The target is a death domain-containing protein from Paraburkholderia, possibly a single domain of it. The site is a mostly helical surface with adjoining loops, where hydrophobic side chains lie among charged ones.

Target sequence: MVPYLSERENSIEHVNATCLRLFDRWCETRSVVPLTYLLRAWPMMNGDPETLRRLATALREIRRQHLHDSNDTAFQEICELSDCVEDLLALSSLPTWLTSGW

The binder is a nanobody (VHH), numbered sequentially along its chain rather than by an antibody scheme.

Starting sequence: QVQLVETGGGLVQPGGSLRLSCTASGFTFEVLYSHWVRQAPGKGLEWLSGIKISTGKTFYADSVKGRFTISRDNAKNTLYLQMNSLQPDDTAVYFCAKLVRDSYGRFYTYWGQGTQVTVSS

Structure prediction before any mutation:
Amino acid sequence: MVPYLSERENSIEHVNATCLRLFDRWCETRSVVPLTYLLRAWPMMNGDPETLRRLATALREIRRQHLHDSNDTAFQEICELSDCVEDLLALSSLPTWLTSGW
Amino acid sequence: QVQLVETGGGLVQPGGSLRLSCTASGFTFEVLYSHWVRQAPGKGLEWLSGIKISTGKTFYADSVKGRFTISRDNAKNTLYLQMNSLQPDDTAVYFCAKLVRDSYGRFYTYWGQGTQVTVSS
């Protein structure tokens, strides 16, 4: 099934809005490690698979390293964001060169 | 057209001080945050400090808190980083960055070209 352009654009806007909320929260809590990971991956996002894969990797690392340092709200947003990014990747046709193992 | 230019880097002895400047021009988008970030040779980026523009609140990584001070001069469109008690581990290229949002809700980070800071005896 080919997704709608408006559906994809809405998902990208949701990802960006959620990233901004997390950015705001992490600045308030001085959470340096997730901020560093996010700055490395976002917001260079323009919806292409390379940018989305970088963001997915950053979110996995943030989740792994900071699972218990934040309140439940931040953790819930990280999980929801990770799910959205993975869905966008699954809907995209990804060239095999974008995957590990070259 | 958007440009960020860092200045003020150089060679300094351990324990010394430097003040970095970042002058912005050509910005027509809403600026949400201004940041200082560094990259040591062969390493990834490290976030150091930021200002949330809407509130003026400042934030610091623990590694630089108490030694570095972020500030701005709105009349000059200039962001500053005062760096005190510099150590060899602070050697890096220092970048200013601005998180912006355009009228379509798209987010961008603009980066300067960086200024080299070298701390050695």

All structures and binding effects described here come from computation, not experiment. Each trial is made from, and compared with, the working design, the best-ranked variant so far.

## Trial 1: Positions 33 and 59

Q: What do Tyr33Met in CDR1 and Phe59Val in CDR2 do together?

A: The pair ranks far worse. In the starting design, Tyr33 rests against the target's Phe23, Asp24 and Cys27 and hydrogen-bonds to Asp24, while Phe59 covers target Cys27 and Glu28. The variant cannot be placed reliably. Losing aromatic surface is a plausible cause, but the two effects cannot be separated.

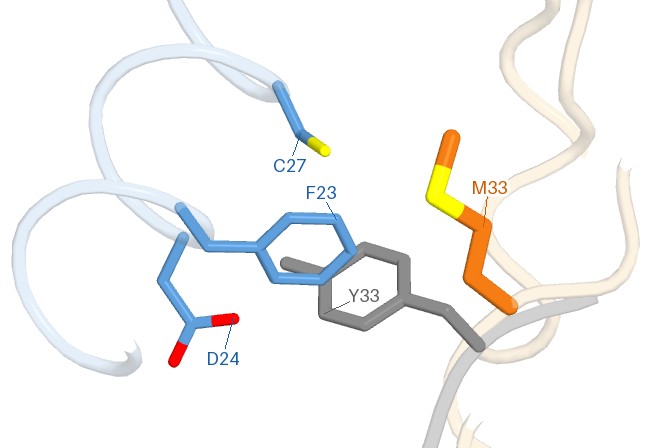
Tyr33Met is shown with the old side chain gray, the new one orange, and target Phe23, Asp24 and Cys27 blue. Here and below, any dashes link polar atoms that lie close in one sampled model; some don't hold up in repeat predictions, and the text doesn't count them.

## Trial 2: Position 33

Q: How does Tyr33Gln fare alone?

A: It is predicted to weaken binding greatly, leaving no dependable model of the complex. Glutamine can donate a hydrogen bond, but probably cannot replace the ring lying against target Phe23 and Cys27.

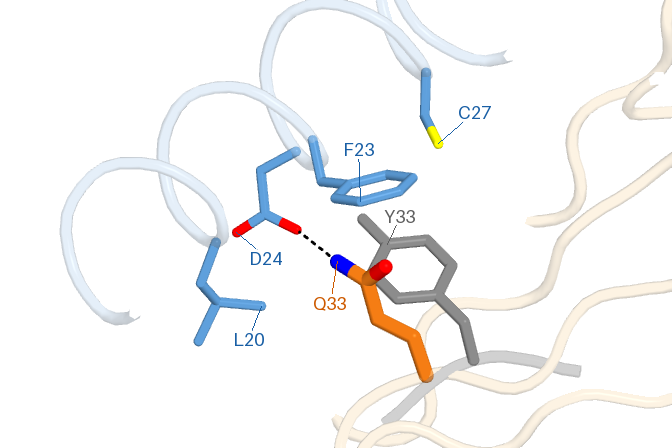
Tyr33Gln is shown with target Leu20, Phe23, Asp24 and Cys27.

## Trial 3: Positions 52 and 109

Q: What follows from Lys52Ala in CDR2 with Thr109Met in CDR3?

A: The variant ranks better and becomes the working design. Ala52 gives up a salt bridge to target Asp24, while Met109 settles against target Trp42 and Pro43, which threonine only grazes. Binder Arg106 and Phe107 gain contact with target Glu13 and Ala17 respectively, and binder Leu45 leaves target Arg40. Added nonpolar packing may outweigh the lost charge pair, though neither substitution can be credited alone.

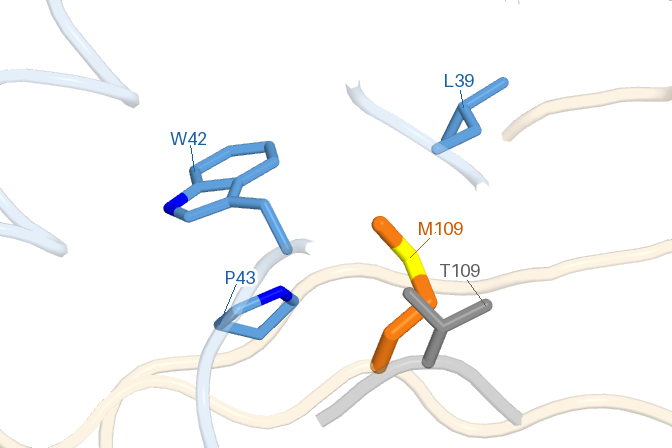
Thr109Met is shown with target Leu39, Trp42 and Pro43.

## Trial 4: Position 109

Q: What is the effect of Met109Gln?

A: It ranks far worse, and the binder's placement becomes uncertain. Glutamine is about as long as methionine, which suggests that its polar amide is what suits target Trp42 and Pro43 poorly.

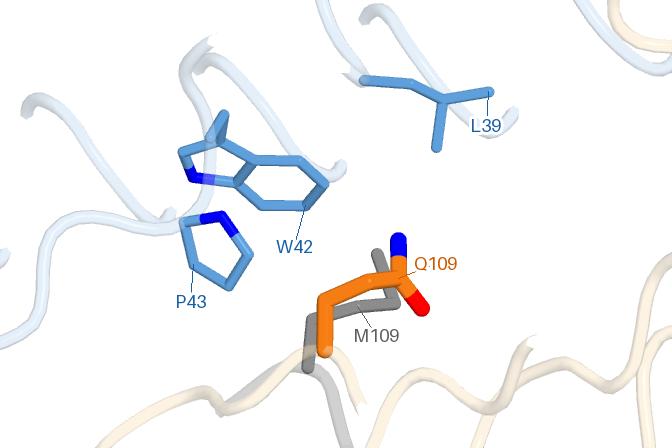
Met109Gln is shown with target Leu39, Trp42 and Pro43.

## Trial 5: Position 105

Q: How does Gly105Tyr in CDR3 compare?

A: Predicted binding is much weaker. Glycine brushes target Glu13, whereas tyrosine finds no lasting partner. Binder Trp111 gains contact with target Leu39, but binder Arg106 loses Glu13. The loop may need glycine's small size or backbone freedom to position its neighbor.

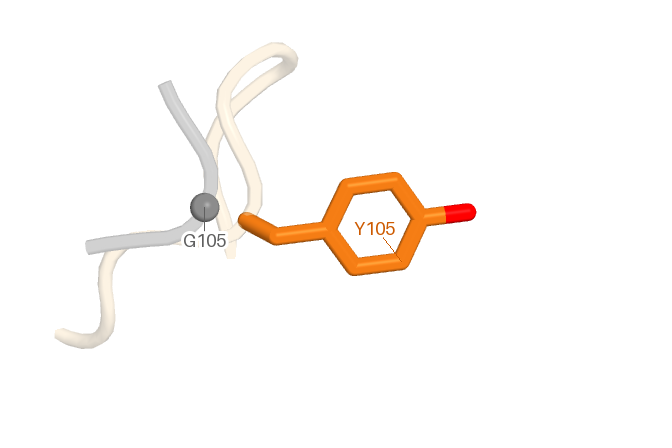
Gly105Tyr is shown with no target residue near enough to draw.

## Trial 6: Positions 59 and 107

Q: What happens with Phe59Lys in CDR2 plus Phe107Tyr in CDR3?

A: Together they rank far worse. In the working design, Phe59 lies on target Cys27 and Glu28, while Phe107 meets target Asn16, Ala17, Leu20 and Pro43 and makes a backbone hydrogen bond to Glu13. The variant has no trustworthy binding arrangement. Both substitutions add polarity at packed positions, and either could be responsible.

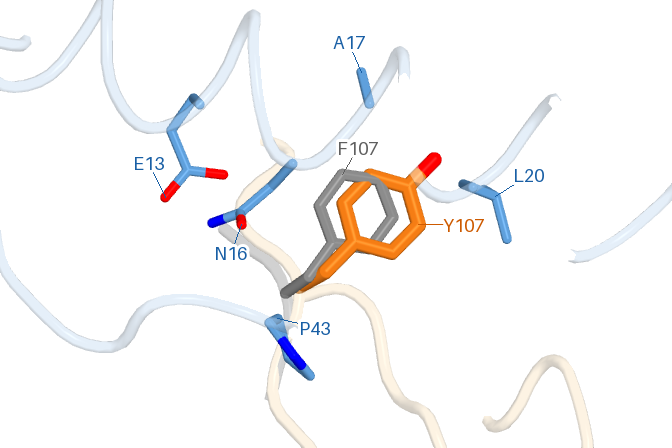
Phe107Tyr is laid onto the earlier design's pose, with target Glu13, Asn16, Ala17, Leu20 and Pro43.

## Trial 7: Position 32

Q: What does Leu32His in CDR1 do?

A: It is predicted to weaken binding sharply, and the complex is no longer modelled with confidence. Leu32 only skims target Leu20 in the working design. A polar ring may suit that neighbor poorly, but so light a contact does not explain so large a drop.

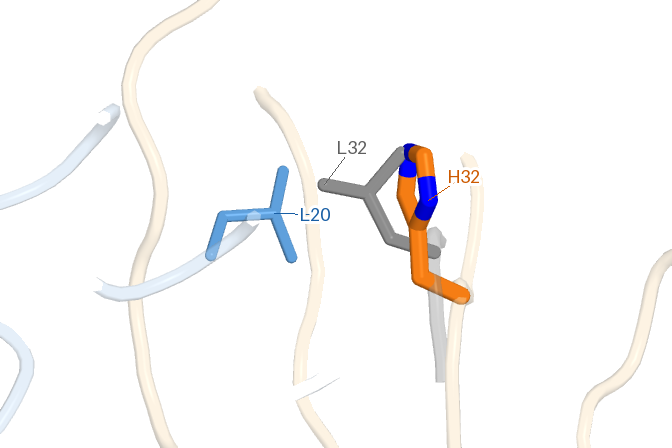
Leu32His is shown with target Leu20.

## Trial 8: Position 106

Q: Where does Arg106Tyr in CDR3 rank?

A: It ranks far worse, with no reliable placement on the target. Arg106 lies against target Glu13. A flexible, positively charged side chain plausibly suits this acidic neighbor better than a neutral ring, although no salt bridge is modelled.

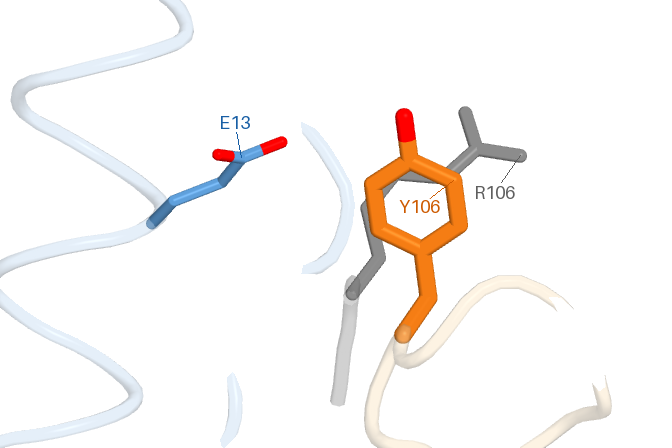
Arg106Tyr is shown with target Glu13.

## Trial 9: Position 109

Q: How does the design respond to Met109Val?

A: Expected binding weakens greatly, and the binder's position is unresolved. Valine is nonpolar but probably too short to match methionine's packing against target Trp42 and Pro43. Reach is only a partial explanation, since the starting design holds its position with the similarly sized threonine.

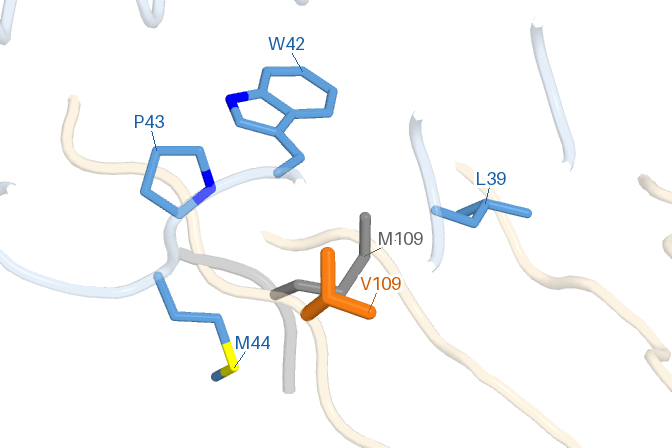
Met109Val is shown with target Leu39, Trp42, Pro43 and Met44.

## Trial 10: Position 105

Q: What comes of Gly105Lys?

A: It ranks worse. Despite its positive charge, lysine makes only glancing contact with target Glu13, as glycine does, and binder Arg106 again loses its contact there. With tyrosine showing the same loss, the likely reading is that a large side chain here disturbs the loop.

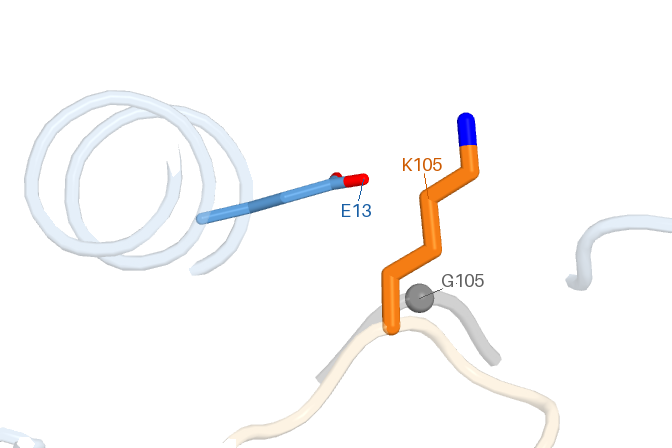
Gly105Lys is shown with target Glu13.

## Trial 11: Position 104

Q: What does Tyr104Glu in CDR3 change?

A: It is predicted to weaken binding. Tyrosine leans on target Pro3, whereas glutamate keeps no stable contact, and binder Arg106 comes away from target Glu13. Aromatic rings pair well with proline, and an added negative charge may also be unwelcome near Glu13.

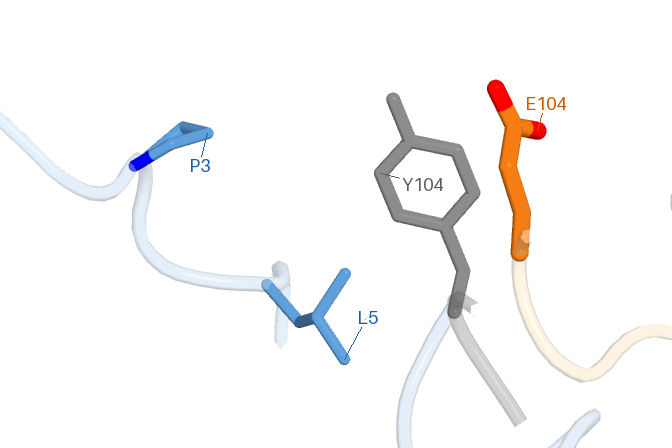
Tyr104Glu is shown with target Pro3 and Leu5.

## Trial 12: Position 107

Q: How does Phe107Leu fare?

A: It is predicted to strengthen binding and joins the working design. Leucine retains the packing against target Asn16, Leu20 and Pro43, but drops the Ala17 contact and the backbone hydrogen bond to Glu13. A smaller hydrophobic side chain may fit more comfortably, though the contacts alone do not explain the gain.

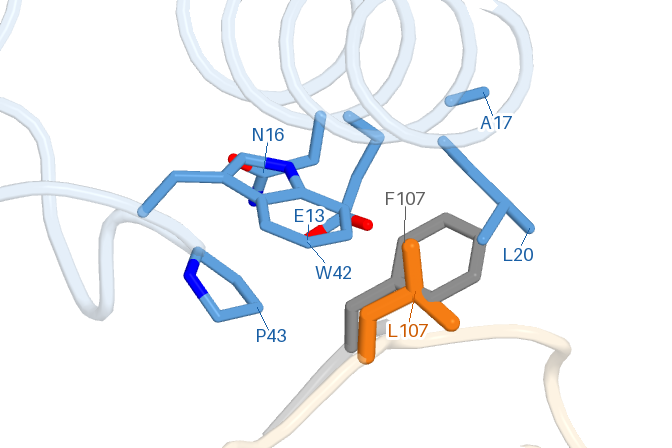
Phe107Leu is shown with target Glu13, Asn16, Ala17, Leu20, Trp42 and Pro43.

## Trial 13: Position 58

Q: What is the effect of Thr58Lys in CDR2?

A: The ranking is essentially unchanged, and the working design keeps threonine. Neither residue holds a contact with the target, which probably explains why the added length and charge matter little.

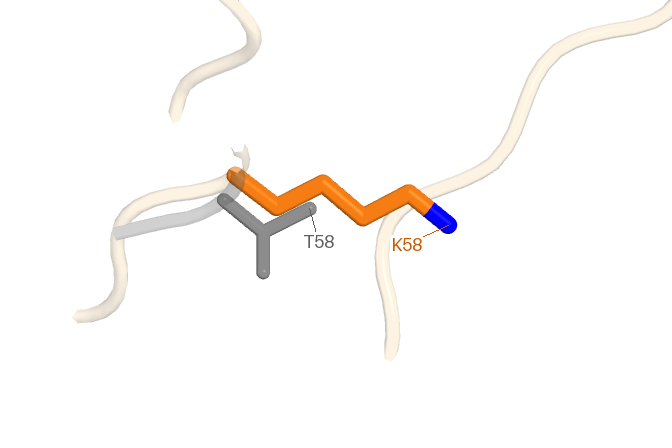
Thr58Lys is shown with no target residue near enough to draw.

## Trial 14: Position 59

Q: What happens with Phe59Asp?

A: It ranks far worse. The ring's packing against target Cys27 and Glu28 gives way to faint contact with those residues and Arg30, and binder Lys57 stops packing against Glu28. Aspartate offers less surface and may be repelled by Glu28. This single substitution supports a need for the ring that the paired trials with valine and lysine could only suggest.

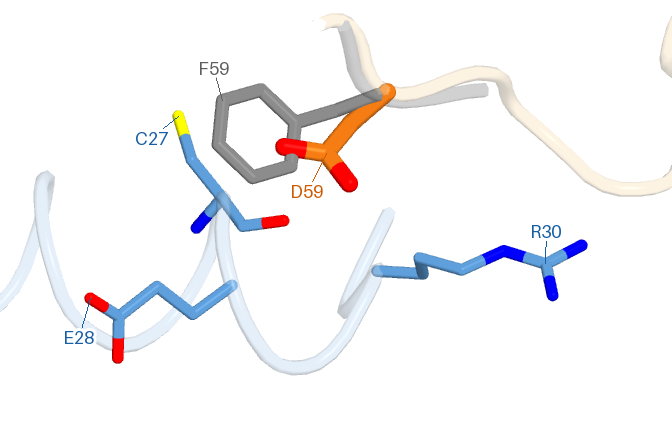
Phe59Asp is shown with target Cys27, Glu28 and Arg30.

## Trial 15: Positions 33 and 35

Q: How do Tyr33Ile and His35Met in CDR1 perform together?

A: They are predicted to weaken binding greatly, and no convincing complex emerges. Both original residues touch target Phe23, and Tyr33 also engages Asp24 and Cys27. Isoleucine has neither ring nor hydroxyl, so the result fits the other Tyr33 replacements, but the part played by Met35 is unknown.

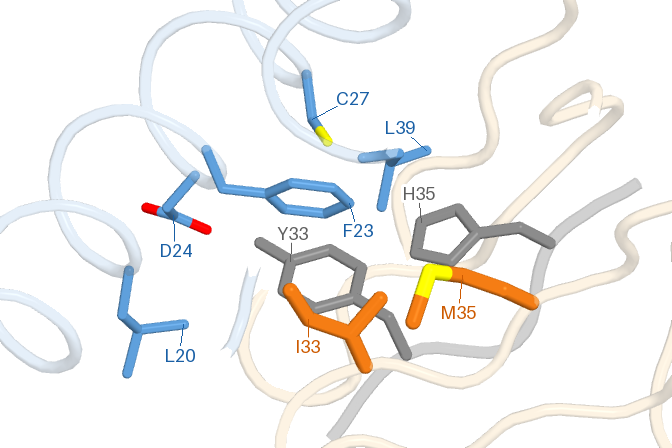
Tyr33Ile and His35Met are shown with target Leu20, Phe23, Asp24, Cys27 and Leu39.

## Trial 16: Position 35

Q: What does His35Leu do alone?

A: It ranks better and is carried into the working design. Leucine sits against target Phe23, just as histidine does. Since the partner is the same, the gain plausibly comes from matching a hydrophobic ring with a nonpolar side chain that needs no hydrogen-bond partner.

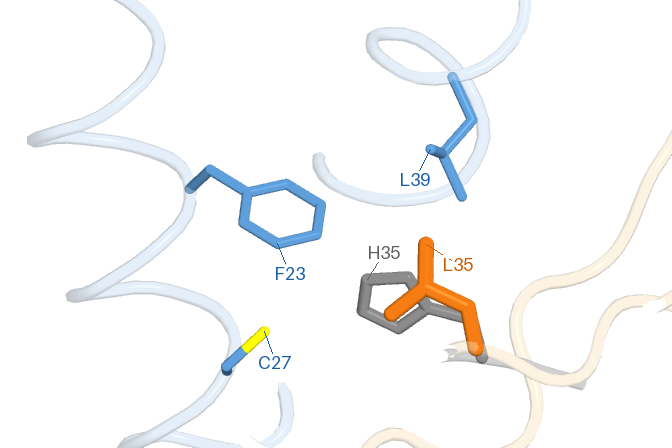
His35Leu is shown with target Phe23, Cys27 and Leu39.

## The resulting design

The best design overall carries His35Leu, Lys52Ala, Phe107Leu and Thr109Met. It ranks far better than the start, and its interface is predicted with confidence.

Final sequence: QVQLVETGGGLVQPGGSLRLSCTASGFTFEVLYSLWVRQAPGKGLEWLSGIAISTGKTFYADSVKGRFTISRDNAKNTLYLQMNSLQPDDTAVYFCAKLVRDSYGRLYMYWGQGTQVTVSS

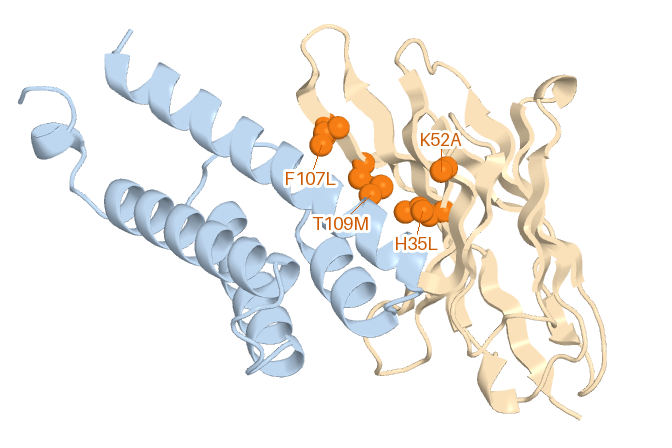
The final complex shows the target in pale blue and the binder in pale orange, with side chains that differ from the start as orange spheres.

## What this target wants from a binder

The predictions favor aromatic side chains at binder positions 33 and 59: tyrosine to cover target Phe23 and Cys27 and hydrogen-bond to Asp24, and phenylalanine against Cys27 and Glu28. They favor leucine at binder positions 32 and 107 beside target Leu20, and at 35 against Phe23. At binder position 109, long, nonpolar methionine is preferred beside target Pro43. CDR3 also ranks best with Tyr104, Gly105 and Arg106 retained, probably in part because this keeps the arginine against target Glu13.

Other contacts in the final model remain untested. Binder Trp47 lies against target Val32, Leu35 and Leu39, binder Leu99 against target Trp42 and Pro43, and binder Tyr108 against target Met45. Binder Lys57 and Asp62 form salt bridges with target Glu28 and Arg30 respectively.

The predictions argue against removing the binder's rings at 33 and 59, or placing histidine at 32, acidic residues at 59 or 104, bulk at 105, tyrosine at 106, or glutamine or valine at 109. Overall, they favor well-fitted nonpolar side chains on the target's hydrophobic surface, with complementary charges around it.